Mutating a minibinder against a nucleotidyl transferase domain protein

The target was a polymerase nucleotidyl transferase domain-containing protein from Candidatus Shapirobacteria.

Target sequence: MSPNNYYQTLRRFADEIGKHGISIQAMYFFGSRAKGDEKQSSDMDVCVVSPDFSGDRVEDLKQLYKLAGHISLFIEPHSFLPEEFDDKYNFLAQEIKRTGIKII

Starting binder: NEEELFELAERVVRQEGLPFSDEEKEQILEIVLSVMEDNGDDIDESIIEFLFKNVARSMSTANIAYRLQRRARRAAQ

In silico complex, binder last:
């Protein structure tokens, strides 16, 4: 997948999320594909930060996976409330901020 | 059909080497079923298996991060 294709794909994903009433505070592309280290994964790891998530991970992921399915099955979404993303003890959030590519 | 999907979920979790409880496997199944209902009958078994793997990886990443977060908080006390 070319660099422009992931960006355009994730912008489309962001638009789909917004259409369903979830405001995006931030979106990051992260993980091995964002670092250029594509061993065997074809997934695009995507962090979505929104105050509109319920905080129930299963319910929030169900919503994100349904929306991602309208765009690409290669999207691997991860939901964050802003307080989860801003938590200094949230290892994943800190790694995403350090190594991820900000889409929004 | 859900029994067959749960068996697929167990196989995928075993193949990925992910230490999920039965409850977590049910959660993965719940997410996959929700996506399948939204996309109708056009999803074949290979796409279902791919989706199971994708969801399992997302949940595994979150579980690892949560455990590390708890360890960091305790160490800071």
């Amino acid at each position: 997948m070319s660099p422009n294709n992931y960006y355009q794909t994730l912008r489309r994903f962001a638009d789909e999320i917004g259409k369903h009433g979830i405001s995006i505070q931030a979106m990051y592309f992260f993980g091995s594909r964002a670092k250029g280290d594509e061993k065997q994964s074809s997934d695009m790891d995507v962090c979505v930060v929104s105050p509109d998530f319920s905080g129930d991970r299963v319910e929030d992921l169900k919503q994100l996976y349904k929306l991602a399915g309208h765009i690409s099955l290669f999207i691997e979404p991860h939901s964050f409330l802003p307080e989860e993303f801003d938590d200094k003890y949230n290892f994943l959030a800190q790694e995403i901020k350090r190594t991820g590519i900000k889409i929004i | 059909n859900e029994e067959e999907l749960f068996e697929l979920a167990e196989r995928v979790v075993r193949q990925e080497g992910l230490p999920f409880s039965d409850e977590e496997k049910e959660q993965i199944l719940e997410i996959v079923l929700s996506v399948m209902e939204d996309n109708g009958d056009d999803i074949d078994e290979s796409i279902i298996e791919f989706l199971f793997k994708n969801v399992a990886r997302s949940m595994s990443t979150a579980n690892i991060a949560y455990r590390l977060q708890r360890r960091a908080r305790r160490a800071a006390q």

All structures and binding outcomes here were computed predictions, not measurements.

Trial 1. The binder received p.Glu30Trp/p.Val55Gly/p.Met59Glu/p.Ala62Phe. In helix 2, Glu30 formed a salt bridge with target Lys62. In helix 3, Val55 rested on target Tyr65, Met59 grazed target Arg57 and Leu61, and Ala62 met target Arg57. The prediction was a large regression from the starting design, which remained the incumbent. The variant could not be placed reliably on the target, and no individual mutation could be blamed.

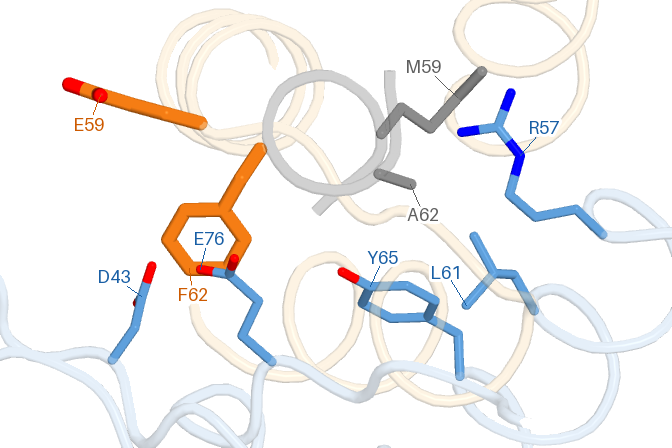
Binder p.Ala62Phe/p.Met59Glu laid onto the earlier pose near target Arg57, Leu61 and Tyr65, with old side chains gray, new ones orange and target residues blue. Dashes in these pictures mark polar contacts in a single prediction; the description keeps to bonds found in a majority of the models.

Trial 2. The mutations were p.Glu30Arg/p.Asn63Thr/p.Gln69Ser/p.Arg73Lys. Glu30 paired with target Lys62. Along helix 3, Asn63 hydrogen-bonded to target Arg57, while Gln69 and Arg73 both engaged target Asp87 and Tyr89. Predicted binding was sharply down, and no dependable complex emerged. Arginine beside a target lysine and shorter side chains facing the Asp87 loop were both plausible liabilities.

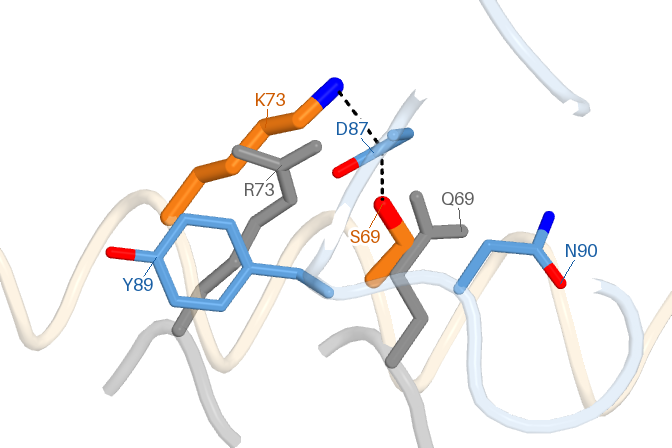
Binder p.Gln69Ser/p.Arg73Lys with target Asp87, Tyr89 and Asn90.

Trial 3. In p.Gln69Leu/p.Arg73His, the binder exchanged Gln69, hydrogen-bonded to target Asp87, and Arg73, salt-bridged to it. This variant was predicted to bind far worse, and its placement was uncertain. Leucine cannot hydrogen-bond through its side chain, and histidine is shorter than arginine and mostly neutral, so the hold on Asp87 may have failed.

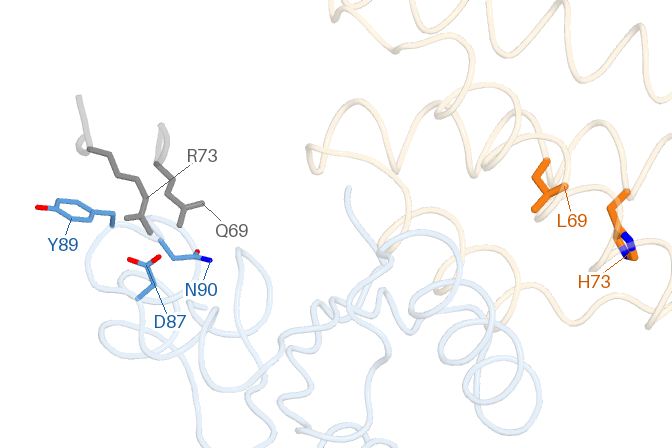
Binder p.Gln69Leu/p.Arg73His laid onto the earlier pose beside target Asp87, Tyr89 and Asn90.

Trial 4. The mutation p.Ser58Asn fell in helix 3, where serine touched target Tyr65 and made backbone-mediated hydrogen bonds with target Glu76 and Pro77. The model gave an improvement on the incumbent. Asn58 kept those bonds, added one to target Tyr65 and reached target His78. Its longer amide, both donor and acceptor, probably bridged the target's helix and strand better. The mutation was carried forward.

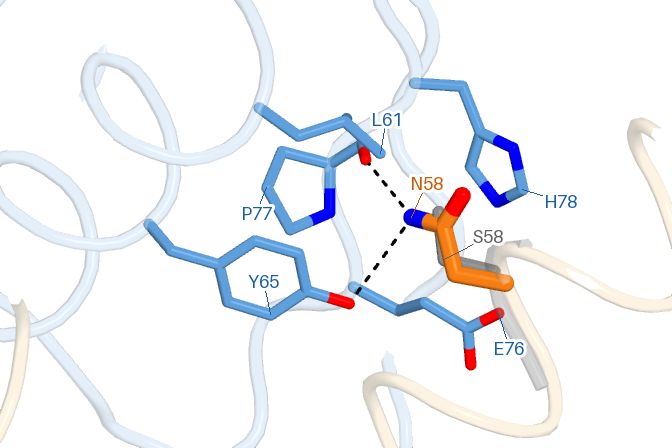
Binder p.Ser58Asn with target Tyr65, Glu76, Pro77 and His78.

Trial 5. With p.Leu51Phe, an aromatic ring replaced a helix 3 leucine lying against target Tyr65. Computed binding fell steeply. Phe51 still touched that tyrosine, but binder Asn54 lost its hydrogen bond to it, and binder Ile31 and Ser34 parted from target Leu61 and Lys62, respectively. The ring may have crowded the site and displaced its neighbours.

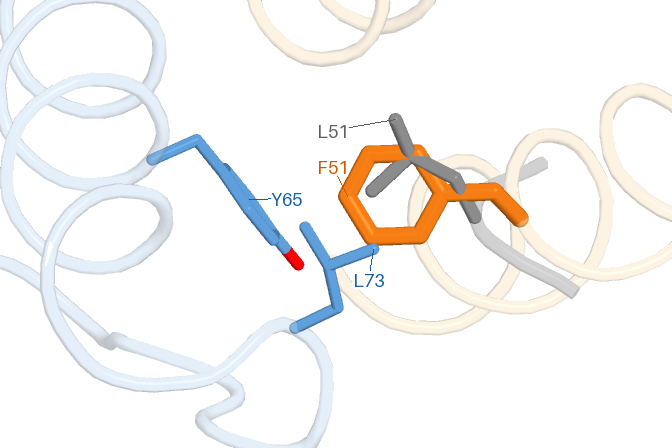
Binder p.Leu51Phe with target Tyr65 and Leu73.

Trial 6. The set was p.Gln27Glu/p.Asp38Ser/p.Phe50Met/p.Arg73Met. In helix 2, Gln27 touched target Val58, and Asp38 lay against target Lys66 while hydrogen-bonding to His70. In helix 3, Phe50 met target Phe74 and Arg73 paired with target Asp87. The variant was expected to bind much worse. Glu27 and Met50 kept contact, but the His70 bond and Asp87 salt bridge vanished, as did some contacts around target Tyr65. Losing polar anchors at both ends of the interface was a likely cause.

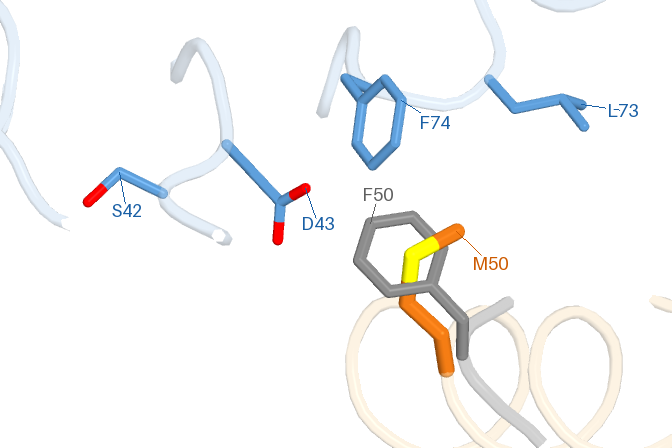
Binder p.Phe50Met with target Asp43, Leu73 and Phe74.

Trial 7. The pair p.Glu30Asp/p.Phe50Ile altered the binder residues facing target Lys62 and Phe74. The prediction showed essentially no change, and the incumbent stayed. Asp30 preserved the salt bridge, though it too sat near the like-charged target Glu59. Ile50 only brushed the target, while binder Ile31 and Ile47 picked up target Val58 and Leu73, respectively. A shorter acid apparently sufficed, and the ring seemed dispensable.

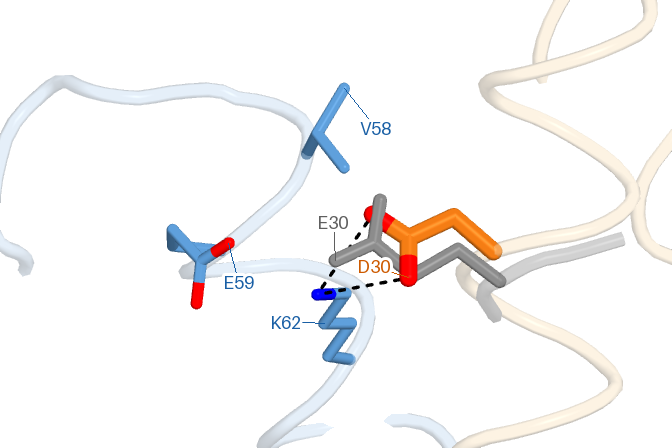
Binder p.Glu30Asp with target Val58, Glu59 and Lys62.

Trial 8. Under p.Asp38Arg/p.Ala72Leu, the binder gave up the aspartate facing target Lys66 and His70 and the helix 3 alanine nestled against target Tyr89 and Phe91. Modelled binding was far down, with no trustworthy arrangement of the chains. Arg38 might have repelled Lys66, or Leu72 might have been too bulky for the aromatic pair.

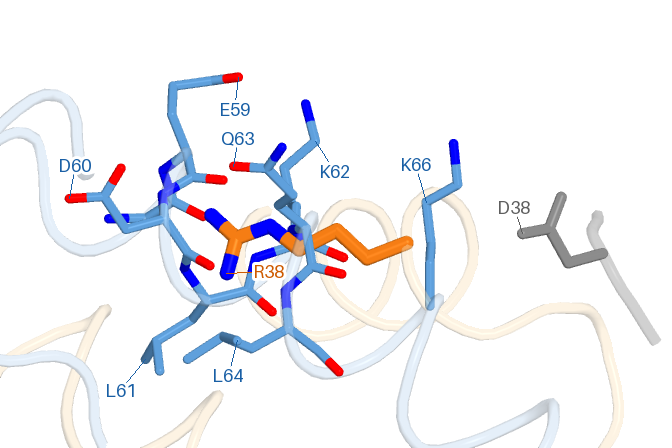
Binder p.Asp38Arg laid onto the earlier pose near target Lys62, Gln63 and Lys66.

Trial 9. The mutations were p.Glu30Ile/p.Asn39Ala/p.Ala72Asp/p.Ala76Leu. Glu30 paired with target Lys62, helix 2 Asn39 skimmed target Gly69, Ala72 met target Tyr89 and Phe91, and helix 3 Ala76 touched target Tyr89. The variant was predicted to bind worse. Ile30 touched Lys62 without a salt bridge, Ala39 had no persistent partner, Asp72 retained only faint contact with Phe91, and Leu76 stayed on Tyr89. The missing ion pair and a charge facing aromatic rings could each have contributed.

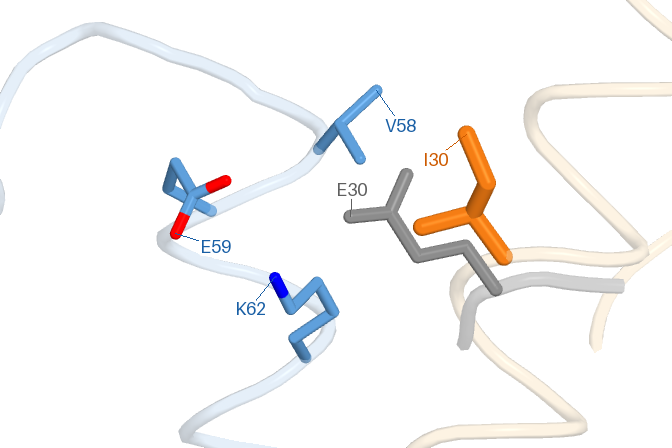
Binder p.Glu30Ile with target Val58, Glu59 and Lys62.

Trial 10. Both mutations in p.Ile31Thr/p.Asp38Asn lay in helix 2. Ile31 sat against target Leu61, Lys62 and Tyr65, and Asp38 faced target Lys66 and His70. The computed result was a large regression. Thr31 no longer reached Leu61, and binder Leu51 left Tyr65. Asn38 kept the His70 bond and gained one to the Lys66 backbone. This and new hydrogen bonds elsewhere apparently could not offset reduced hydrophobic contact, the lost charge, or both.

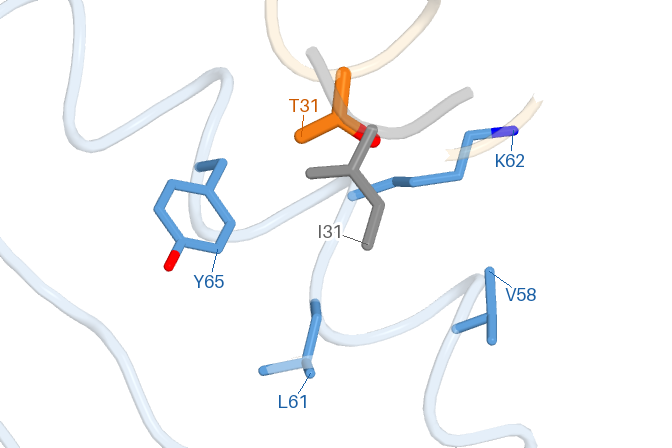
Binder p.Ile31Thr with target Leu61, Lys62 and Tyr65.

Trial 11. The mutation p.Ile47Thr changed a helix 3 residue in glancing contact with target Leu73. Predicted binding was about flat, so the incumbent was retained. Thr47 made the same marginal contact, suggesting that this edge position contributed little.

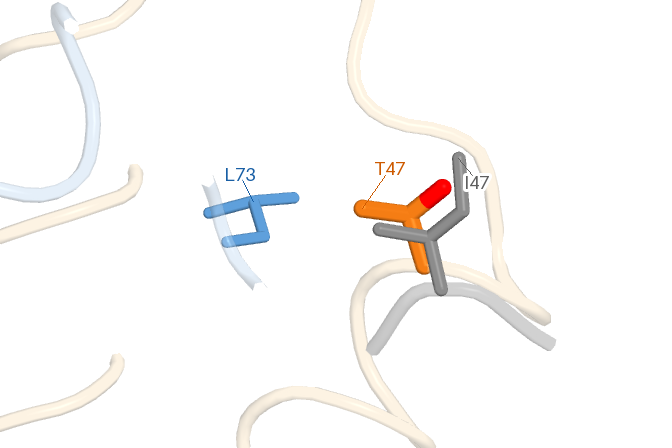
Binder p.Ile47Thr with target Leu73.

Trial 12. The binder received p.Gln27Met/p.Ser34Glu/p.Val35Thr/p.Gln69Met. Along helix 2, Gln27 touched target Val58, Ser34 met target Lys62 and Lys66, and Val35 rested on target Tyr65. Gln69 hydrogen-bonded to target Asp87. The variant was modelled as binding far worse and found no convincing position. Crowding at 34 or a hydroxyl at 35 might have mattered, but the cause remained unresolved.

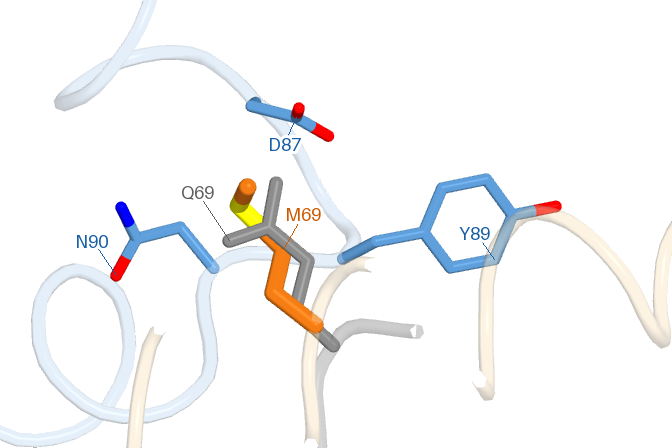
Binder p.Gln69Met with target Asp87, Tyr89 and Asn90.

Trial 13. The pair p.Thr61Lys/p.Ala65Asn occupied successive turns of helix 3. Thr61 touched target His78 and Leu92, and Ala65 just reached that leucine. The prediction was an improvement on the incumbent. Lys61 formed salt bridges with target Asp45 and Glu76, while Asn65 hydrogen-bonded to target Asn90 and the backbone of Phe91 and Leu92. A cation plausibly suited the acidic strands, and an amide the backbone groups, although their contributions were not separated. Both were carried forward.

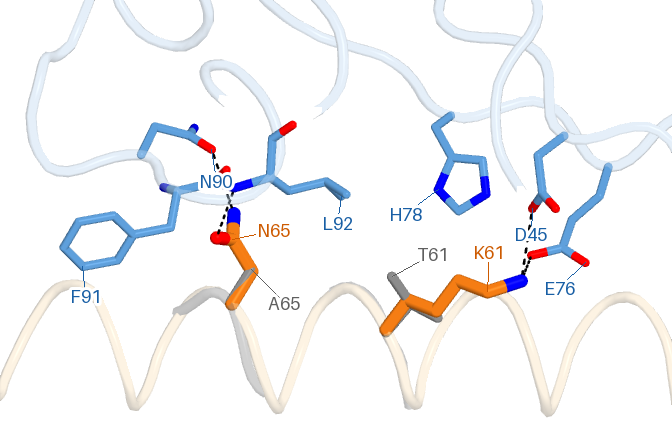
Binder p.Thr61Lys/p.Ala65Asn with target Asp45, Glu76, His78, Asn90, Phe91 and Leu92.

Trial 14. In p.Asn58Phe/p.Ala72Gly, the binder exchanged the asparagine bonded to target Tyr65, Glu76 and Pro77 and the alanine against target Tyr89 and Phe91. Expected binding dropped heavily, and the complex was poorly defined. Phenylalanine could not reproduce the amide's bonds and may not have fitted, while glycine removed a methyl contact and could have loosened the helix.

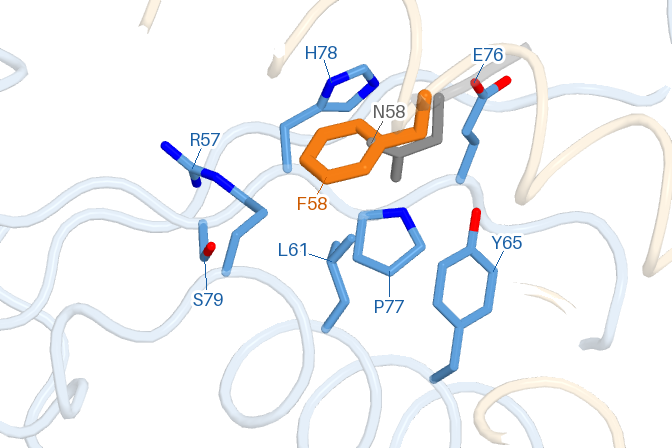
Binder p.Asn58Phe with target Leu61, Tyr65, Glu76, Pro77 and His78.

Trial 15. The mutation p.Val35Asp put an acid where valine had rested on target Tyr65. The variant was predicted to bind worse. Asp35 still touched the tyrosine, but binder Leu51 no longer did, and binder Lys61 slipped off target His78. Shielding a carboxylate from water in this hydrophobic cluster was probably costly.

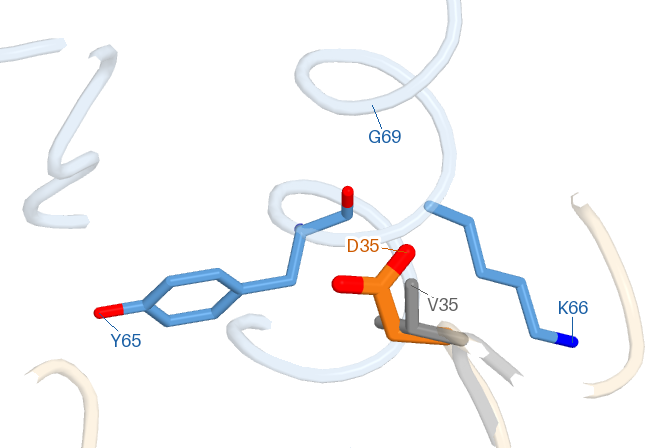
Binder p.Val35Asp with target Tyr65, Lys66 and Gly69.

Trial 16. The set p.Leu51Val/p.Lys61Met/p.Ala62Tyr/p.Gln69Arg ran along helix 3. Leu51 met target Tyr65, Lys61 paired with target Asp45 and Glu76, Ala62 touched target Arg57, and Gln69 lay against target Tyr89 and Asn90. The model returned a regression. Val51 touched Leu73 instead of Tyr65, Met61 had no salt bridges, and Tyr62 stayed against Arg57. Arg69 gained a salt bridge to Asp87, which seemingly did not cover the losses.

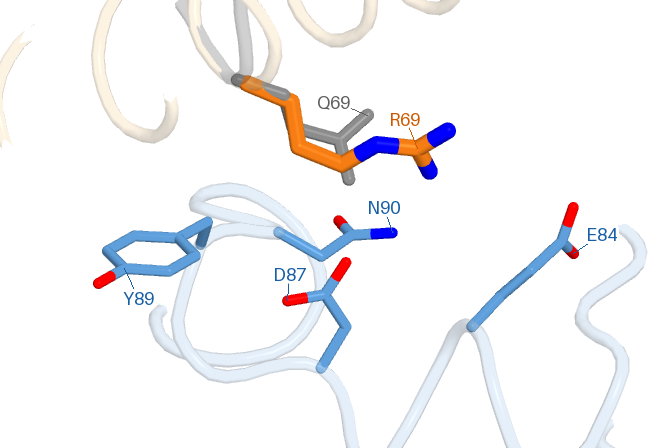
Binder p.Gln69Arg with target Asp87, Tyr89 and Asn90.

Trial 17. The mutations were p.Ala9Leu/p.Asn39Gln/p.Phe50Glu/p.Ala62Gly. Ala9, in helix 1, and Asn39 had no lasting target contact. Phe50 lay against target Leu73 and Phe74, and Ala62 against target Arg57. Predicted binding was up, and all four were carried forward. Gln39 hydrogen-bonded to the target Gly69 backbone, and binder Asn58 gained a bond to target His78. Leu9 and Glu50 stayed clear of the target, and Gly62 only grazed Arg57. The new bonds may have helped, but no mutation could be credited alone.

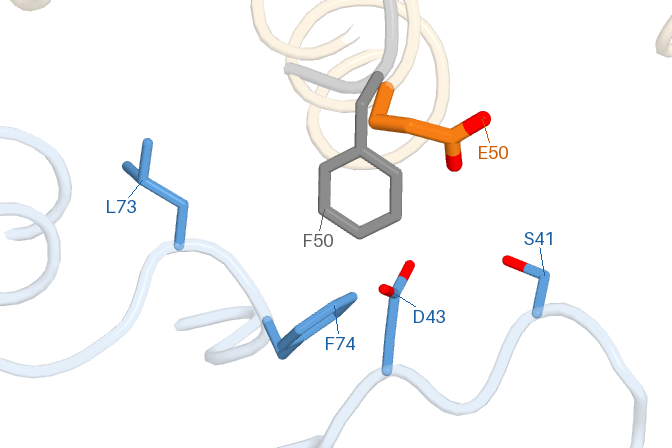
Binder p.Phe50Glu with target Ser41, Asp43, Leu73 and Phe74.

Trial 18. The binder received p.Ile31Leu/p.Leu51Ile/p.Asn54His/p.Lys61His. Ile31 and Leu51 both touched target Tyr65. Helix 3 Asn54 hydrogen-bonded to that tyrosine and the target backbone at Leu73 and Ile75, while Lys61 paired with target Asp45 and Glu76. The variant was computed to bind far worse, without a credible docking position. The histidines probably matched neither the amide's geometry nor the lysine's charge, and altered branching at 31 and 51 may also have interfered.

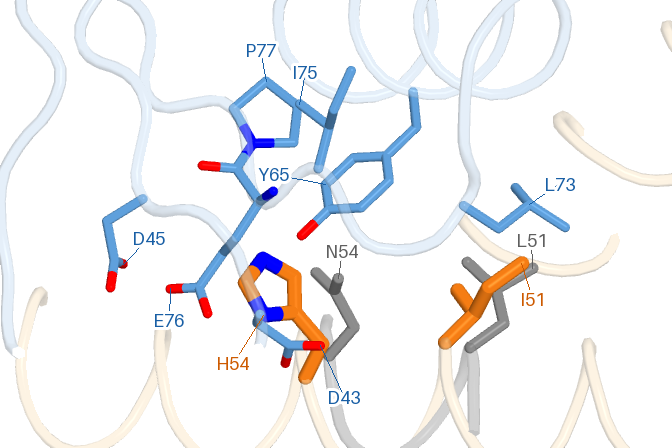
Binder p.Asn54His/p.Leu51Ile laid onto the earlier pose near target Tyr65, Leu73, Ile75 and Glu76.

Trial 19. The set was p.Glu30Met/p.Ile31Gln/p.Asn54Val/p.Leu68Phe. Glu30 paired with target Lys62, Ile31 and Asn54 both engaged target Tyr65, and helix 3 Leu68 lay against target Phe91. The prediction was a large regression, with no reliable binding mode. Removing an ion pair and the amide at 54, while making 31 polar, plausibly undermined the central interface.

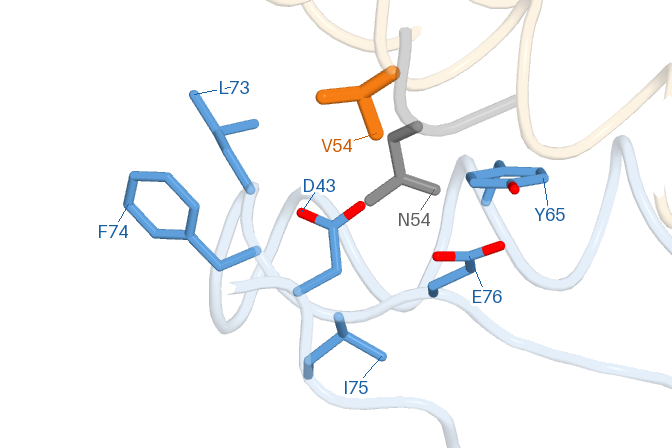
Binder p.Asn54Val with target Asp43, Tyr65, Leu73 and Ile75.

The best design overall came from trial 17 and carried p.Ala9Leu/p.Asn39Gln/p.Phe50Glu/p.Ser58Asn/p.Thr61Lys/p.Ala62Gly/p.Ala65Asn. It was predicted to bind far better than the starting binder, with a confidently modelled interface.

Final binder: NEEELFELLERVVRQEGLPFSDEEKEQILEIVLSVMEDQGDDIDESIIEELFKNVARNMSKGNINYRLQRRARRAAQ

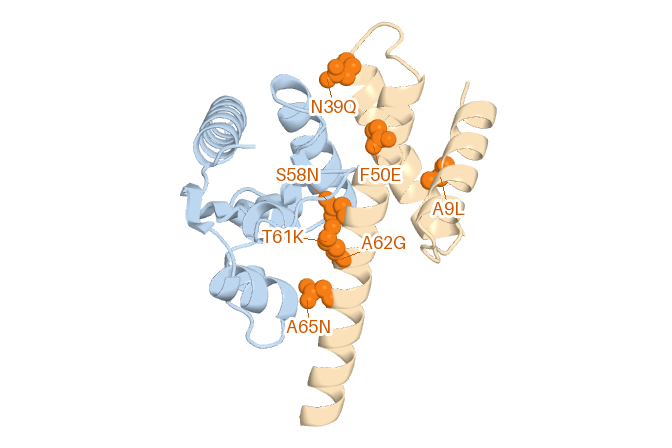
The whole final complex, with the target pale blue, the binder pale orange and side chains that differ from the start as orange spheres.

The predictions favored a binder that surrounded target Tyr65 with aliphatic side chains, namely Ile31, Val35, Leu51 and Val55, and bonded to it and the nearby backbone through the amides of Asn54 and Asn58. Asparagine at 58 was the only gain isolated to a single mutation. As parts of combinations, the predictions also favored Lys61 facing target Asp45 and Glu76, Asn65 facing the backbone of target Phe91 and Leu92, and Gln39 reaching target Gly69.

Around this centre, the preferred designs kept an acid at 30 for target Lys62, Asp38 for target Lys66 and His70, Arg73 for target Asp87, and a small Ala72 against target Tyr89 and Phe91, though these preferences rested on combined mutations. Binder positions 47 and 50 appeared more forgiving. The clearest things to avoid were phenylalanine at 51 and aspartate at 35, each of which weakened predicted binding on its own. Variants that replaced the central amides or removed the binder's salt bridges were consistently disfavored too.